The chemical problem at this site was how to cover a surface that is partly greasy and partly polar. The target, a VOC family protein from Actinomycetes, presented aromatic and aliphatic side chains on its strands, flanked by loops containing glycine, proline and glutamate. All structures and binding effects described here, however plausible, are predictions rather than measurements.

Target sequence: MINGVNKIFIFVDDQQKAKEFWTGTMGFGLHLDSEECPGAGWVEVVTPDKRAILILAQRPEGMPSTAGQRSHTAFYCDDIHKTVAELRSRGVEIANDITEEHWGLSADFKDPLGTLFNIGERTPEVQPPPPNN

Starting 68-residue minibinder: MSELERERREAAEYVARFKRAVRESGRLSEEAKRFFDGIADAYQMVFVNGEITFEDFERNMEKILAKI

Predicted complex (target, then binder):
């Protein structure tokens, strides 16, 4: 059976800026960056828990920019208030501030292209929160 | 055969030719071959998903092929 996420594509316009953002600003690990193939358009970063790889691929000519659009990629954090404050102090734009969803607290941040990524504070329970009544 | 079905087949054939050229290159390491294979698969996927035209797919692939 499927037992994990392997790799997710993130299309970017400036791979060096994206690499610095994800490794430096966001604290991801550098997984693969071949000096042998500069301009091949492929860099890989890994989540801090090492469970998922993001492929930072050069956006092909003709593909619409994702600036201002959702990536449909969501990350976990342990403390969303602390995480959002830290990201802001590092110069990350928070596109949608912390809101309470049925599944927990959530926010969106922008990468250097302006693409939106979600972060969620997951509760110990795996179930959706009960309705507000 | 629809125009879209023809273009999807041509893209797959292009990627197959591209990957053969990568494998036959005497200048590429095995790591570099994996990178070129990966970006070819990614650009085929982008075309199949309708995010670029077939002409854009061809143009982007030719630019990458020229680096080999």
């Amino acid at each position: 059976m499927i037992n994990g996420v392997n790799k997710i594509f993130i299309f970017v316009d400036d791979q060096q800026k994206a690499k610095e953002f994800w490794t430096g600003t966001m604290g991801f690990g550098l997984h693969l960056d071949s000096e042998e193939c500069p301009g091949a358009g492929w860099v890989e970063v890994v989540t801090p828990d090492k469970r998922a790889i993001l492929i930072l691929a050069q956006r092909p000519e003709g593909m619409p920019s994702t600036a201002g659009q959702r990536s449909h990629t969501a990350f976990y954090c342990d403390d969303i208030h602390k995480t959002v404050a830290e990201l802001r102090s590092r110069g990350v734009e928070i596109a949608n501030d912390i809101t309470e969803e049925h599944w927990g607290l959530s926010a969106d941040f922008k990468d250097p292209l302006g693409t939106l990524f979600n972060i969620g504070e997951r509760t110990p329970e795996v179930q959706p929160p009960p309705p507000n009544n | 055969m629809s125009e879209l079905e023809r273009e999807r087949r041509e893209a797959a054939e292009y990627v197959a030719r591209f990957k053969r050229a990568v494998r036959e290159s005497g200048r590429l390491s095995e790591e570099a071959k994996r990178f070129f294979d990966g970006i070819a698969d990614a650009y085929q996927m982008v075309f199949v998903n309708g995010e670029i035209t077939f002409e854009d797919f061809e143009r982007n692939m030719e630019k990458i092929l020229a680096k080999i």

At the outset, the binder's second helix laid F35, I39, A42 and V46 against the target's strand residues L32, W42, F9 and F11. Binder F36 met target C37, and binder S29 hydrogen-bonded to target E36. The binder's Y43, E51, I52, N60 and K63 lined the target loop from P60 to M63, while its K67 reached target G39. Every edit was made in the binder and judged against the working design, the best one found up to then.

Trial 1 combined F35→Y and I39→V, and computed binding stayed about level. On the second helix, F35 had rested on the target's L32 and W42. Tyrosine kept W42, lay against S34, A40 and G41, and hydrogen-bonded to the G41 backbone. The shorter V39 still reached target W42. The added polar contact brought no net benefit in this pairing, and neither edit was kept.

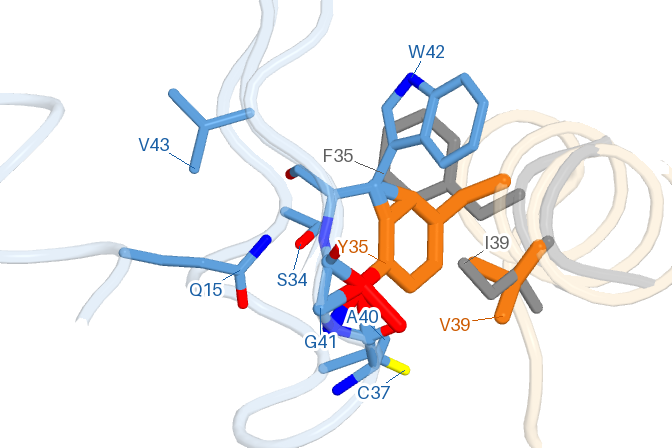
F35→Y and I39→V near target S34, A40, G41 and W42, with old side chains in gray, new ones in orange and target residues in blue. Throughout, dashed lines are the polar contacts of just the one model drawn; the description keeps to bonds found in a majority of the models.

Trial 2, S29→R with N60→K, was far inferior by the score. The loop serine had hydrogen-bonded to target E36, and N60, on the third helix, had fitted against target P60 and bonded to the backbone of E61. The variant could not be placed reliably. Long cations might seem suited to nearby glutamates, but they may have been unable to reproduce these short-range bonds.

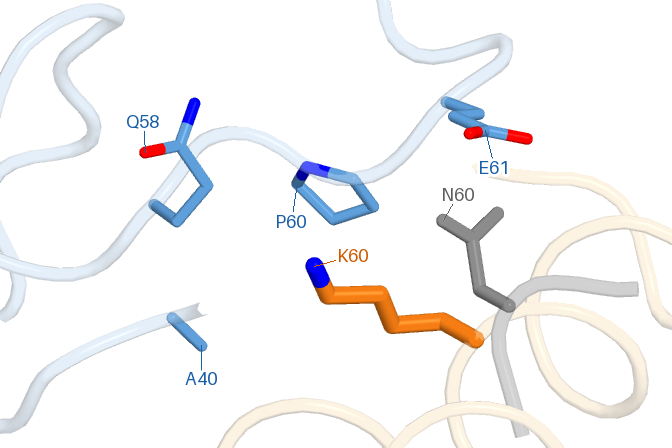
N60→K beside target Q58, P60 and E61.

With E51→L and N60→Q in trial 3, computed binding fell steeply. The binder's loop residue E51 had leaned on target M63, but no dependable pose emerged to show what leucine did there. Glutamine retains asparagine's amide on a longer arm, which could have spoiled the bond to the target's E61 backbone, though the two edits were not separated.

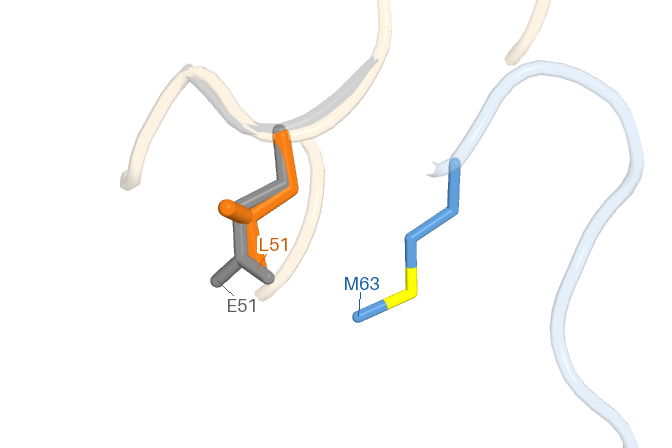
E51→L laid onto the earlier design's pose, next to target M63.

Trial 4 introduced A32→H and D56→S, and the score hardly moved. Histidine settled on target C37, which alanine had only grazed. Serine, on the third helix, turned a marginal contact into a hydrogen bond with the target's E61 backbone. However, binder S29 lost its bonds to target E36, so gains and losses may have cancelled. The working design stayed as it was.

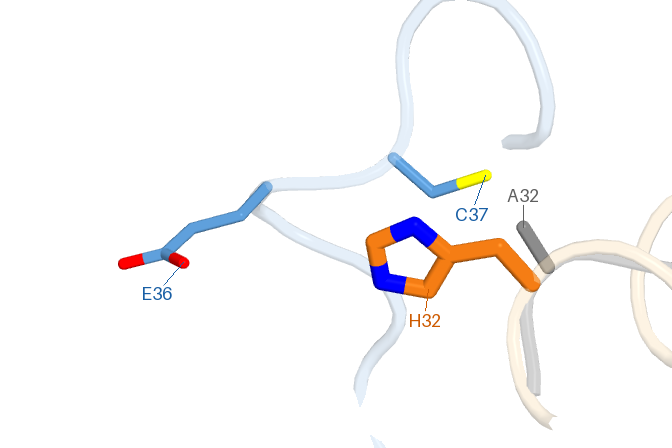
A32→H near target E36 and C37.

In trial 5, E51→V alone sent computed binding down. Valine still touched target M63, as glutamate had, but binder V46 no longer did. A branched hydrophobic residue may have suited this binder loop less well than a flexible, charged one, and it was dropped.

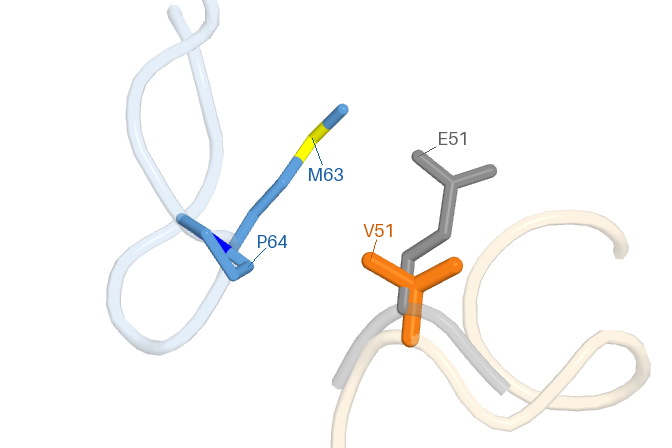
E51→V beside target M63 and P64.

The pair S29→T and N60→S, in trial 6, was inferior by the score. Both new side chains could form hydrogen bonds, yet the prediction gave no trustworthy arrangement in which to check the former links to target E36 and E61. Every replacement of binder N60 had now accompanied a decline, suggesting that its length and amide mattered, although a second edit was always present.

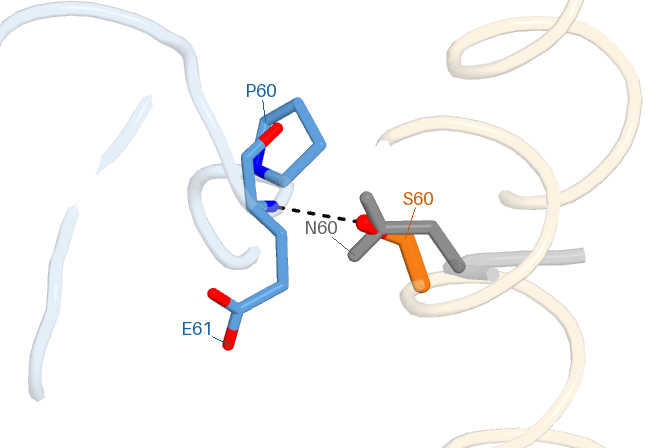
N60→S next to target P60 and E61.

Trial 7 brought I39→W and K63→H, and computed binding dropped sharply. Binder I39 had sat on target W42, and binder K63 had formed a salt bridge with target E61. The variant's placement was uncertain. Tryptophan may have been too bulky for the middle of the interface, while histidine, shorter and mostly uncharged, would be a poor substitute in a salt bridge.

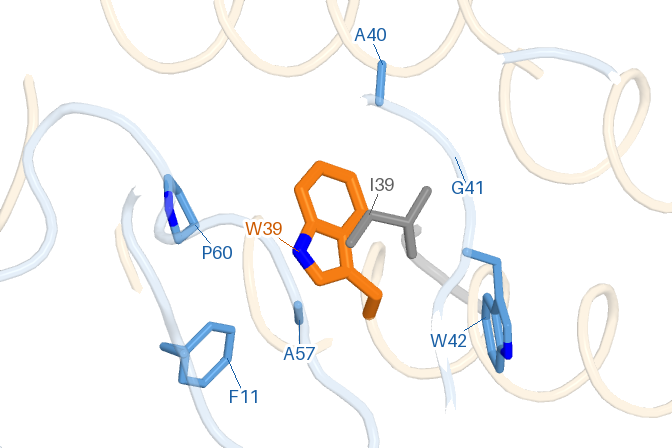
I39→W among target F11, A40, W42 and A57.

I52→F, in trial 8, was roughly equivalent by the score. The loop isoleucine had covered target G62 and M63. Phenylalanine kept both and extended to target P60, which binder V46 now also touched. There was evidently room for a ring, but the broader contact brought no clear advantage, and I52 remained.

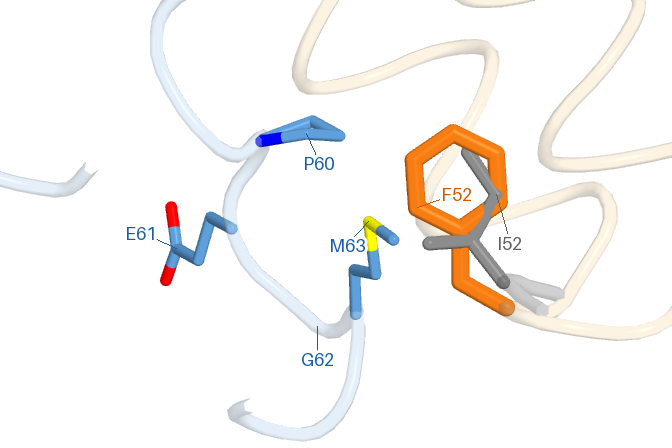
I52→F along the target loop from P60 to M63.

Trial 9 paired V48→E with D56→A, and computed binding went up. Position 48, on the second helix, had no lasting contact with the target in either form. Position 56 only brushed target E61, before and after. The contacts therefore did not explain the gain. Alanine favors helices and removed a negative charge near that glutamate, but serine had removed it too in trial 4, with no net gain. Both edits entered the working design.

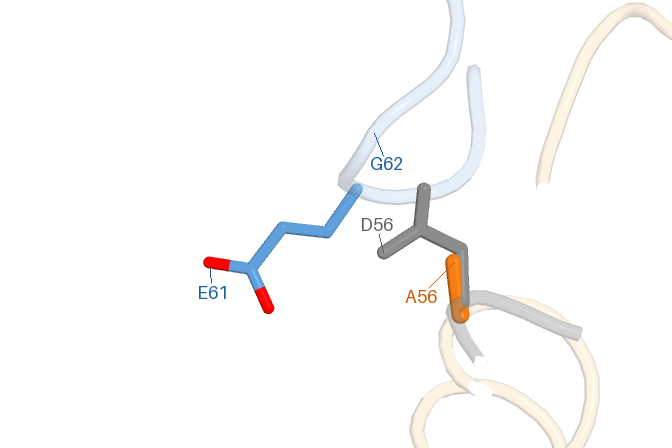
D56→A near target E61 and G62.

Trial 10 tested E51→L by itself, and it was inferior by the score. Leucine kept the contact with target M63. Farther away, binder F35 picked up target E44 and I55, while binder I39 lost target W42, a role that binder A32 took on. As with valine, a greasier residue here seemed to disturb packing elsewhere without improving the hold on the methionine. E51 was retained.

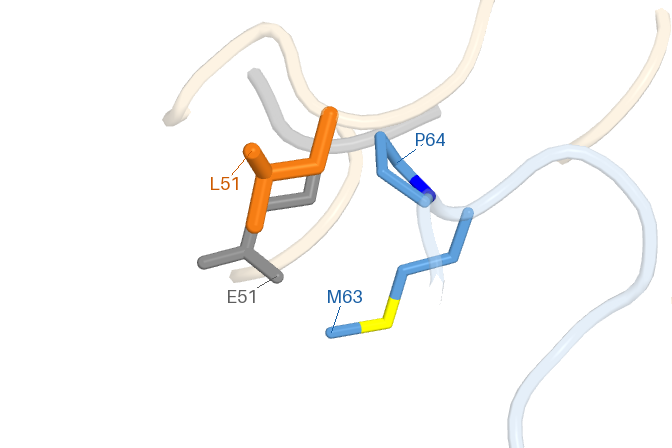
E51→L beside target M63 and P64.

Computed binding declined with I39→V and K67→E in trial 11. Valine kept target W42 and added A40. Near the end of the third helix, glutamate still lay against target G39 but lacked lysine's hydrogen bond to that backbone, as expected if the partner was a carbonyl oxygen. Since V39 had been tolerated in trial 1, E67 was the likelier cause, though this was not isolated.

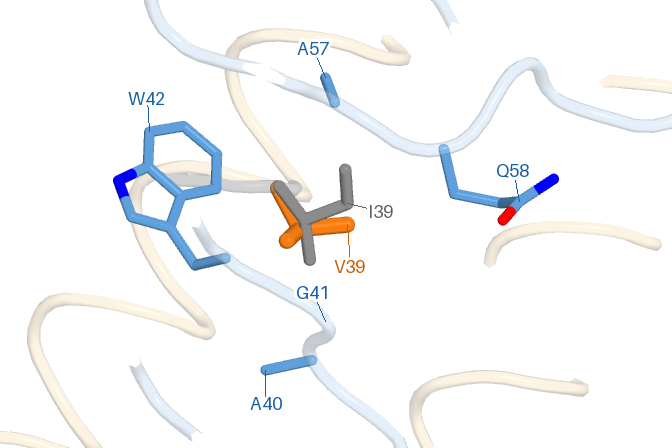
I39→V near target A40, G41 and W42.

Trial 12 made the single edit F35→V, which was superior by the score. In the working design, phenylalanine had spread across target L32, D33, S34, C37 and W42, whereas valine concentrated on C37 and W42. Binder E31 gained a hydrogen bond to target S34, and binder I39 reached target A40. The smaller side chain may have let the helix seat more comfortably, even though binder Y43 and K67 lost their bonds to the backbones of target Q58 and G39. V35 was carried forward.

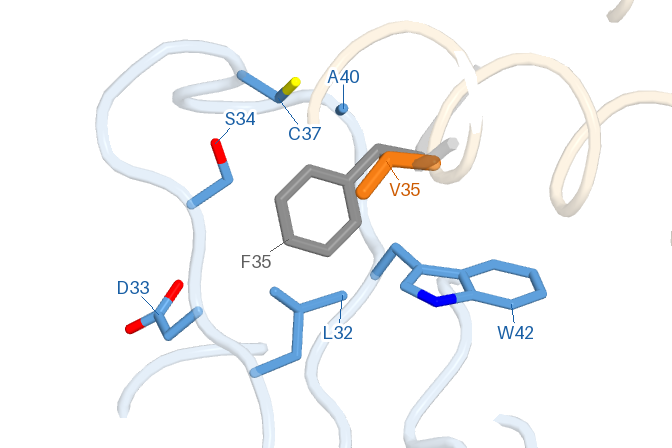
F35→V among target L32, S34, C37 and W42.

S2→T, in trial 13, left computed binding essentially unchanged. Neither residue, at the binder's N-terminal end, made persistent contact with the target, so the extra methyl group had nothing to engage. The edit was not adopted.

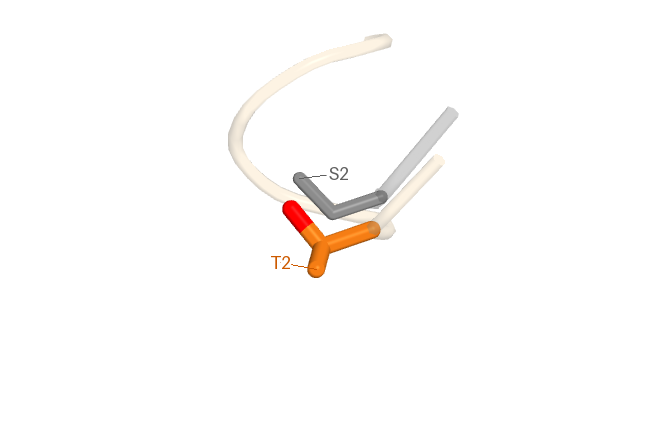
S2→T, with no target residue close enough to be drawn.

In trial 14, E31→R finished about even by the score. On the second helix, glutamate had touched target L32 and hydrogen-bonded to S34, while sitting close to the like charge of target E36. Arginine replaced that repulsion with a salt bridge but gave up S34. Binder S29 also lost a hydrogen bond to target E36, and binder F36 moved from target C37 to A40. The charge reversal appeared to trade one set of interactions for another, and E31 stayed.

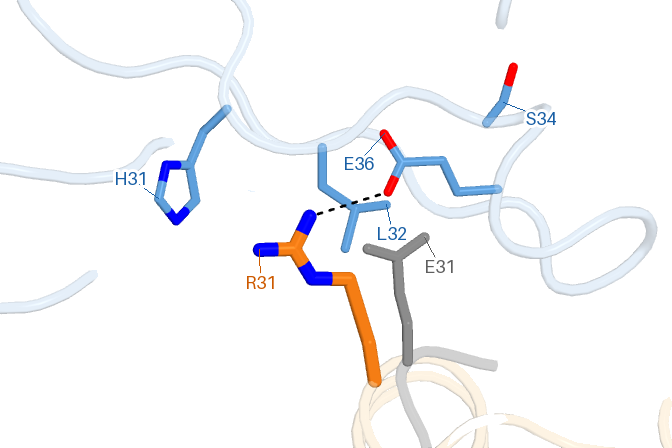
E31→R near target L32, S34 and E36.

Trial 15, F36→N, lowered computed binding by a wide margin. Phenylalanine had packed against target C37. Asparagine instead hydrogen-bonded to the backbones of target P38 and A40, the pose shifted, and the bonds from binder S29 and E31 to target E36 and S34 disappeared. The new polar contacts apparently could not replace a hydrophobic one that helped position the helix.

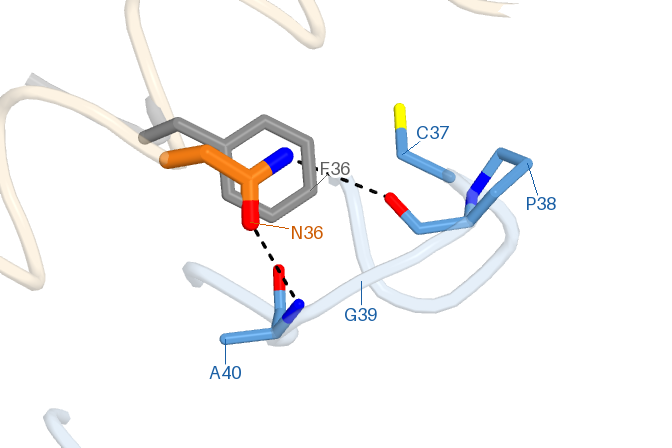
F36→N beside target C37, P38, G39 and A40.

E31→R and F36→L, in trial 16, scored much like the working design. Arginine lay against target L32 and E36, this time without a salt bridge, and leucine preserved the contact with target C37. Set beside the asparagine result, this suggested that binder position 36 needed a nonpolar side chain but not necessarily an aromatic one. Neither edit was taken up.

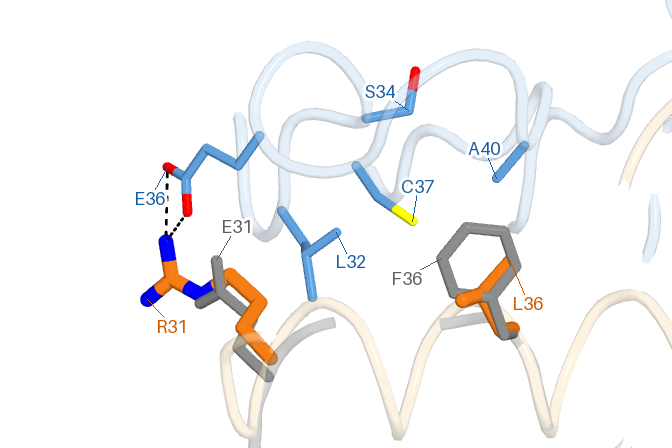
E31→R and F36→L near target L32, S34, E36 and C37.

Trial 17 joined A42→M with K67→L, and computed binding rose. Alanine, on the second helix, had reached only target F9, while the long, flexible methionine spanned F9, F11 and P60. Leucine packed against target A40, which lysine had by then merely skimmed. Binder M45 and V46 gave up target F11, and V46 also left M63. Better filling of nonpolar space was a plausible explanation, though the credit could not be divided. Both edits were kept.

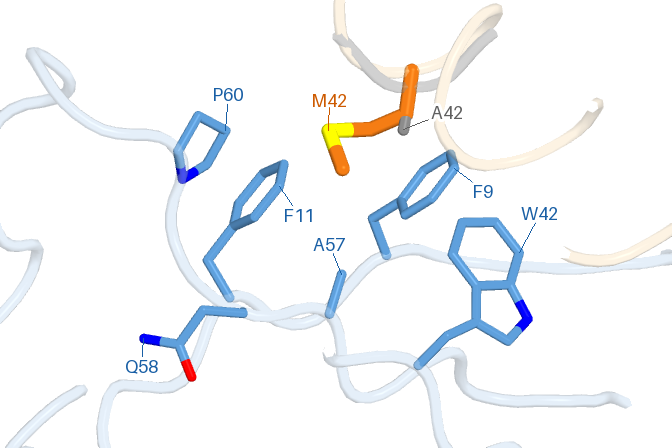
A42→M among target F9, F11, W42 and P60.

Trial 18, V35→P with Y43→E, was greatly inferior by the score. Proline kept target W42 and touched S34 but lost L32 and C37. Glutamate remained against target P60, where tyrosine had been. Binder E31 lost its bond to target S34, and binder R59 lost a salt bridge to target E61. Proline may have distorted the second helix, and glutamate put a charge where an aromatic ring had covered a nonpolar one. Either could have done the damage.

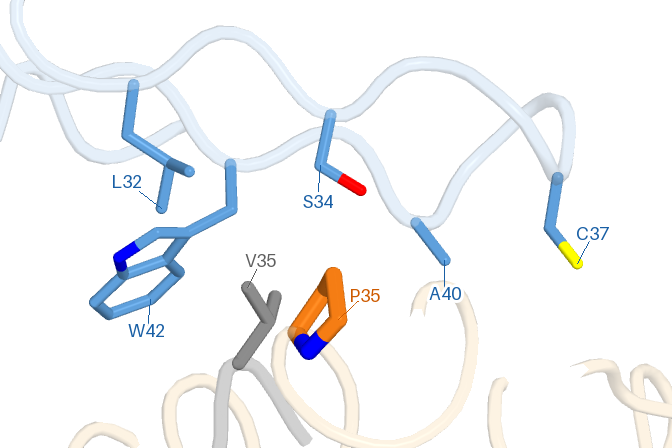
V35→P near target L32, S34, C37 and W42.

The best design overall was that of trial 17, carrying F35→V, A42→M, V48→E, D56→A and K67→L. It was far superior to the start by the score, and its interface was predicted with confidence.

Final sequence: MSELERERREAAEYVARFKRAVRESGRLSEEAKRVFDGIADMYQMVFENGEITFEAFERNMEKILALI

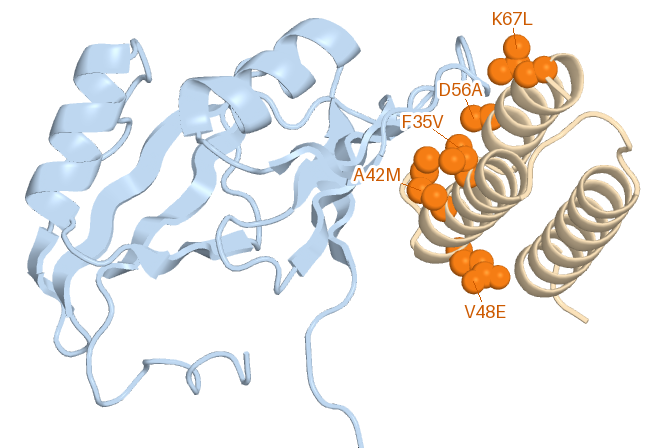
The final complex, with the target in pale blue, the binder in pale orange and side chains that differ from the start as orange spheres.

The predictions favored a hydrophobic second helix with side chains sized to the surface beneath them. That meant a compact valine at binder position 35 against target L32, C37 and W42, phenylalanine or leucine at 36 on target C37, and a medium aliphatic residue at 39 over target W42. Methionine at 42, reaching target F9, F11 and P60, was favored together with leucine at 67 on target A40. The binder's Y43 and I52 covered the target's P60 and M63, respectively.

Around this core, the models favored keeping polar residues of the right reach: binder S29 for target E36, binder N60 for the target's E61 backbone, and a cation such as binder R59 near the E61 side chain. They disfavored valine or leucine in place of binder E51, and a small polar residue at 36. On the weaker evidence of paired edits, they also argued against proline at 35, tryptophan at 39, glutamate at 43 or 67, and replacing N60. An added hydrogen bond or salt bridge did not by itself raise predicted binding, and often came at the expense of existing contacts.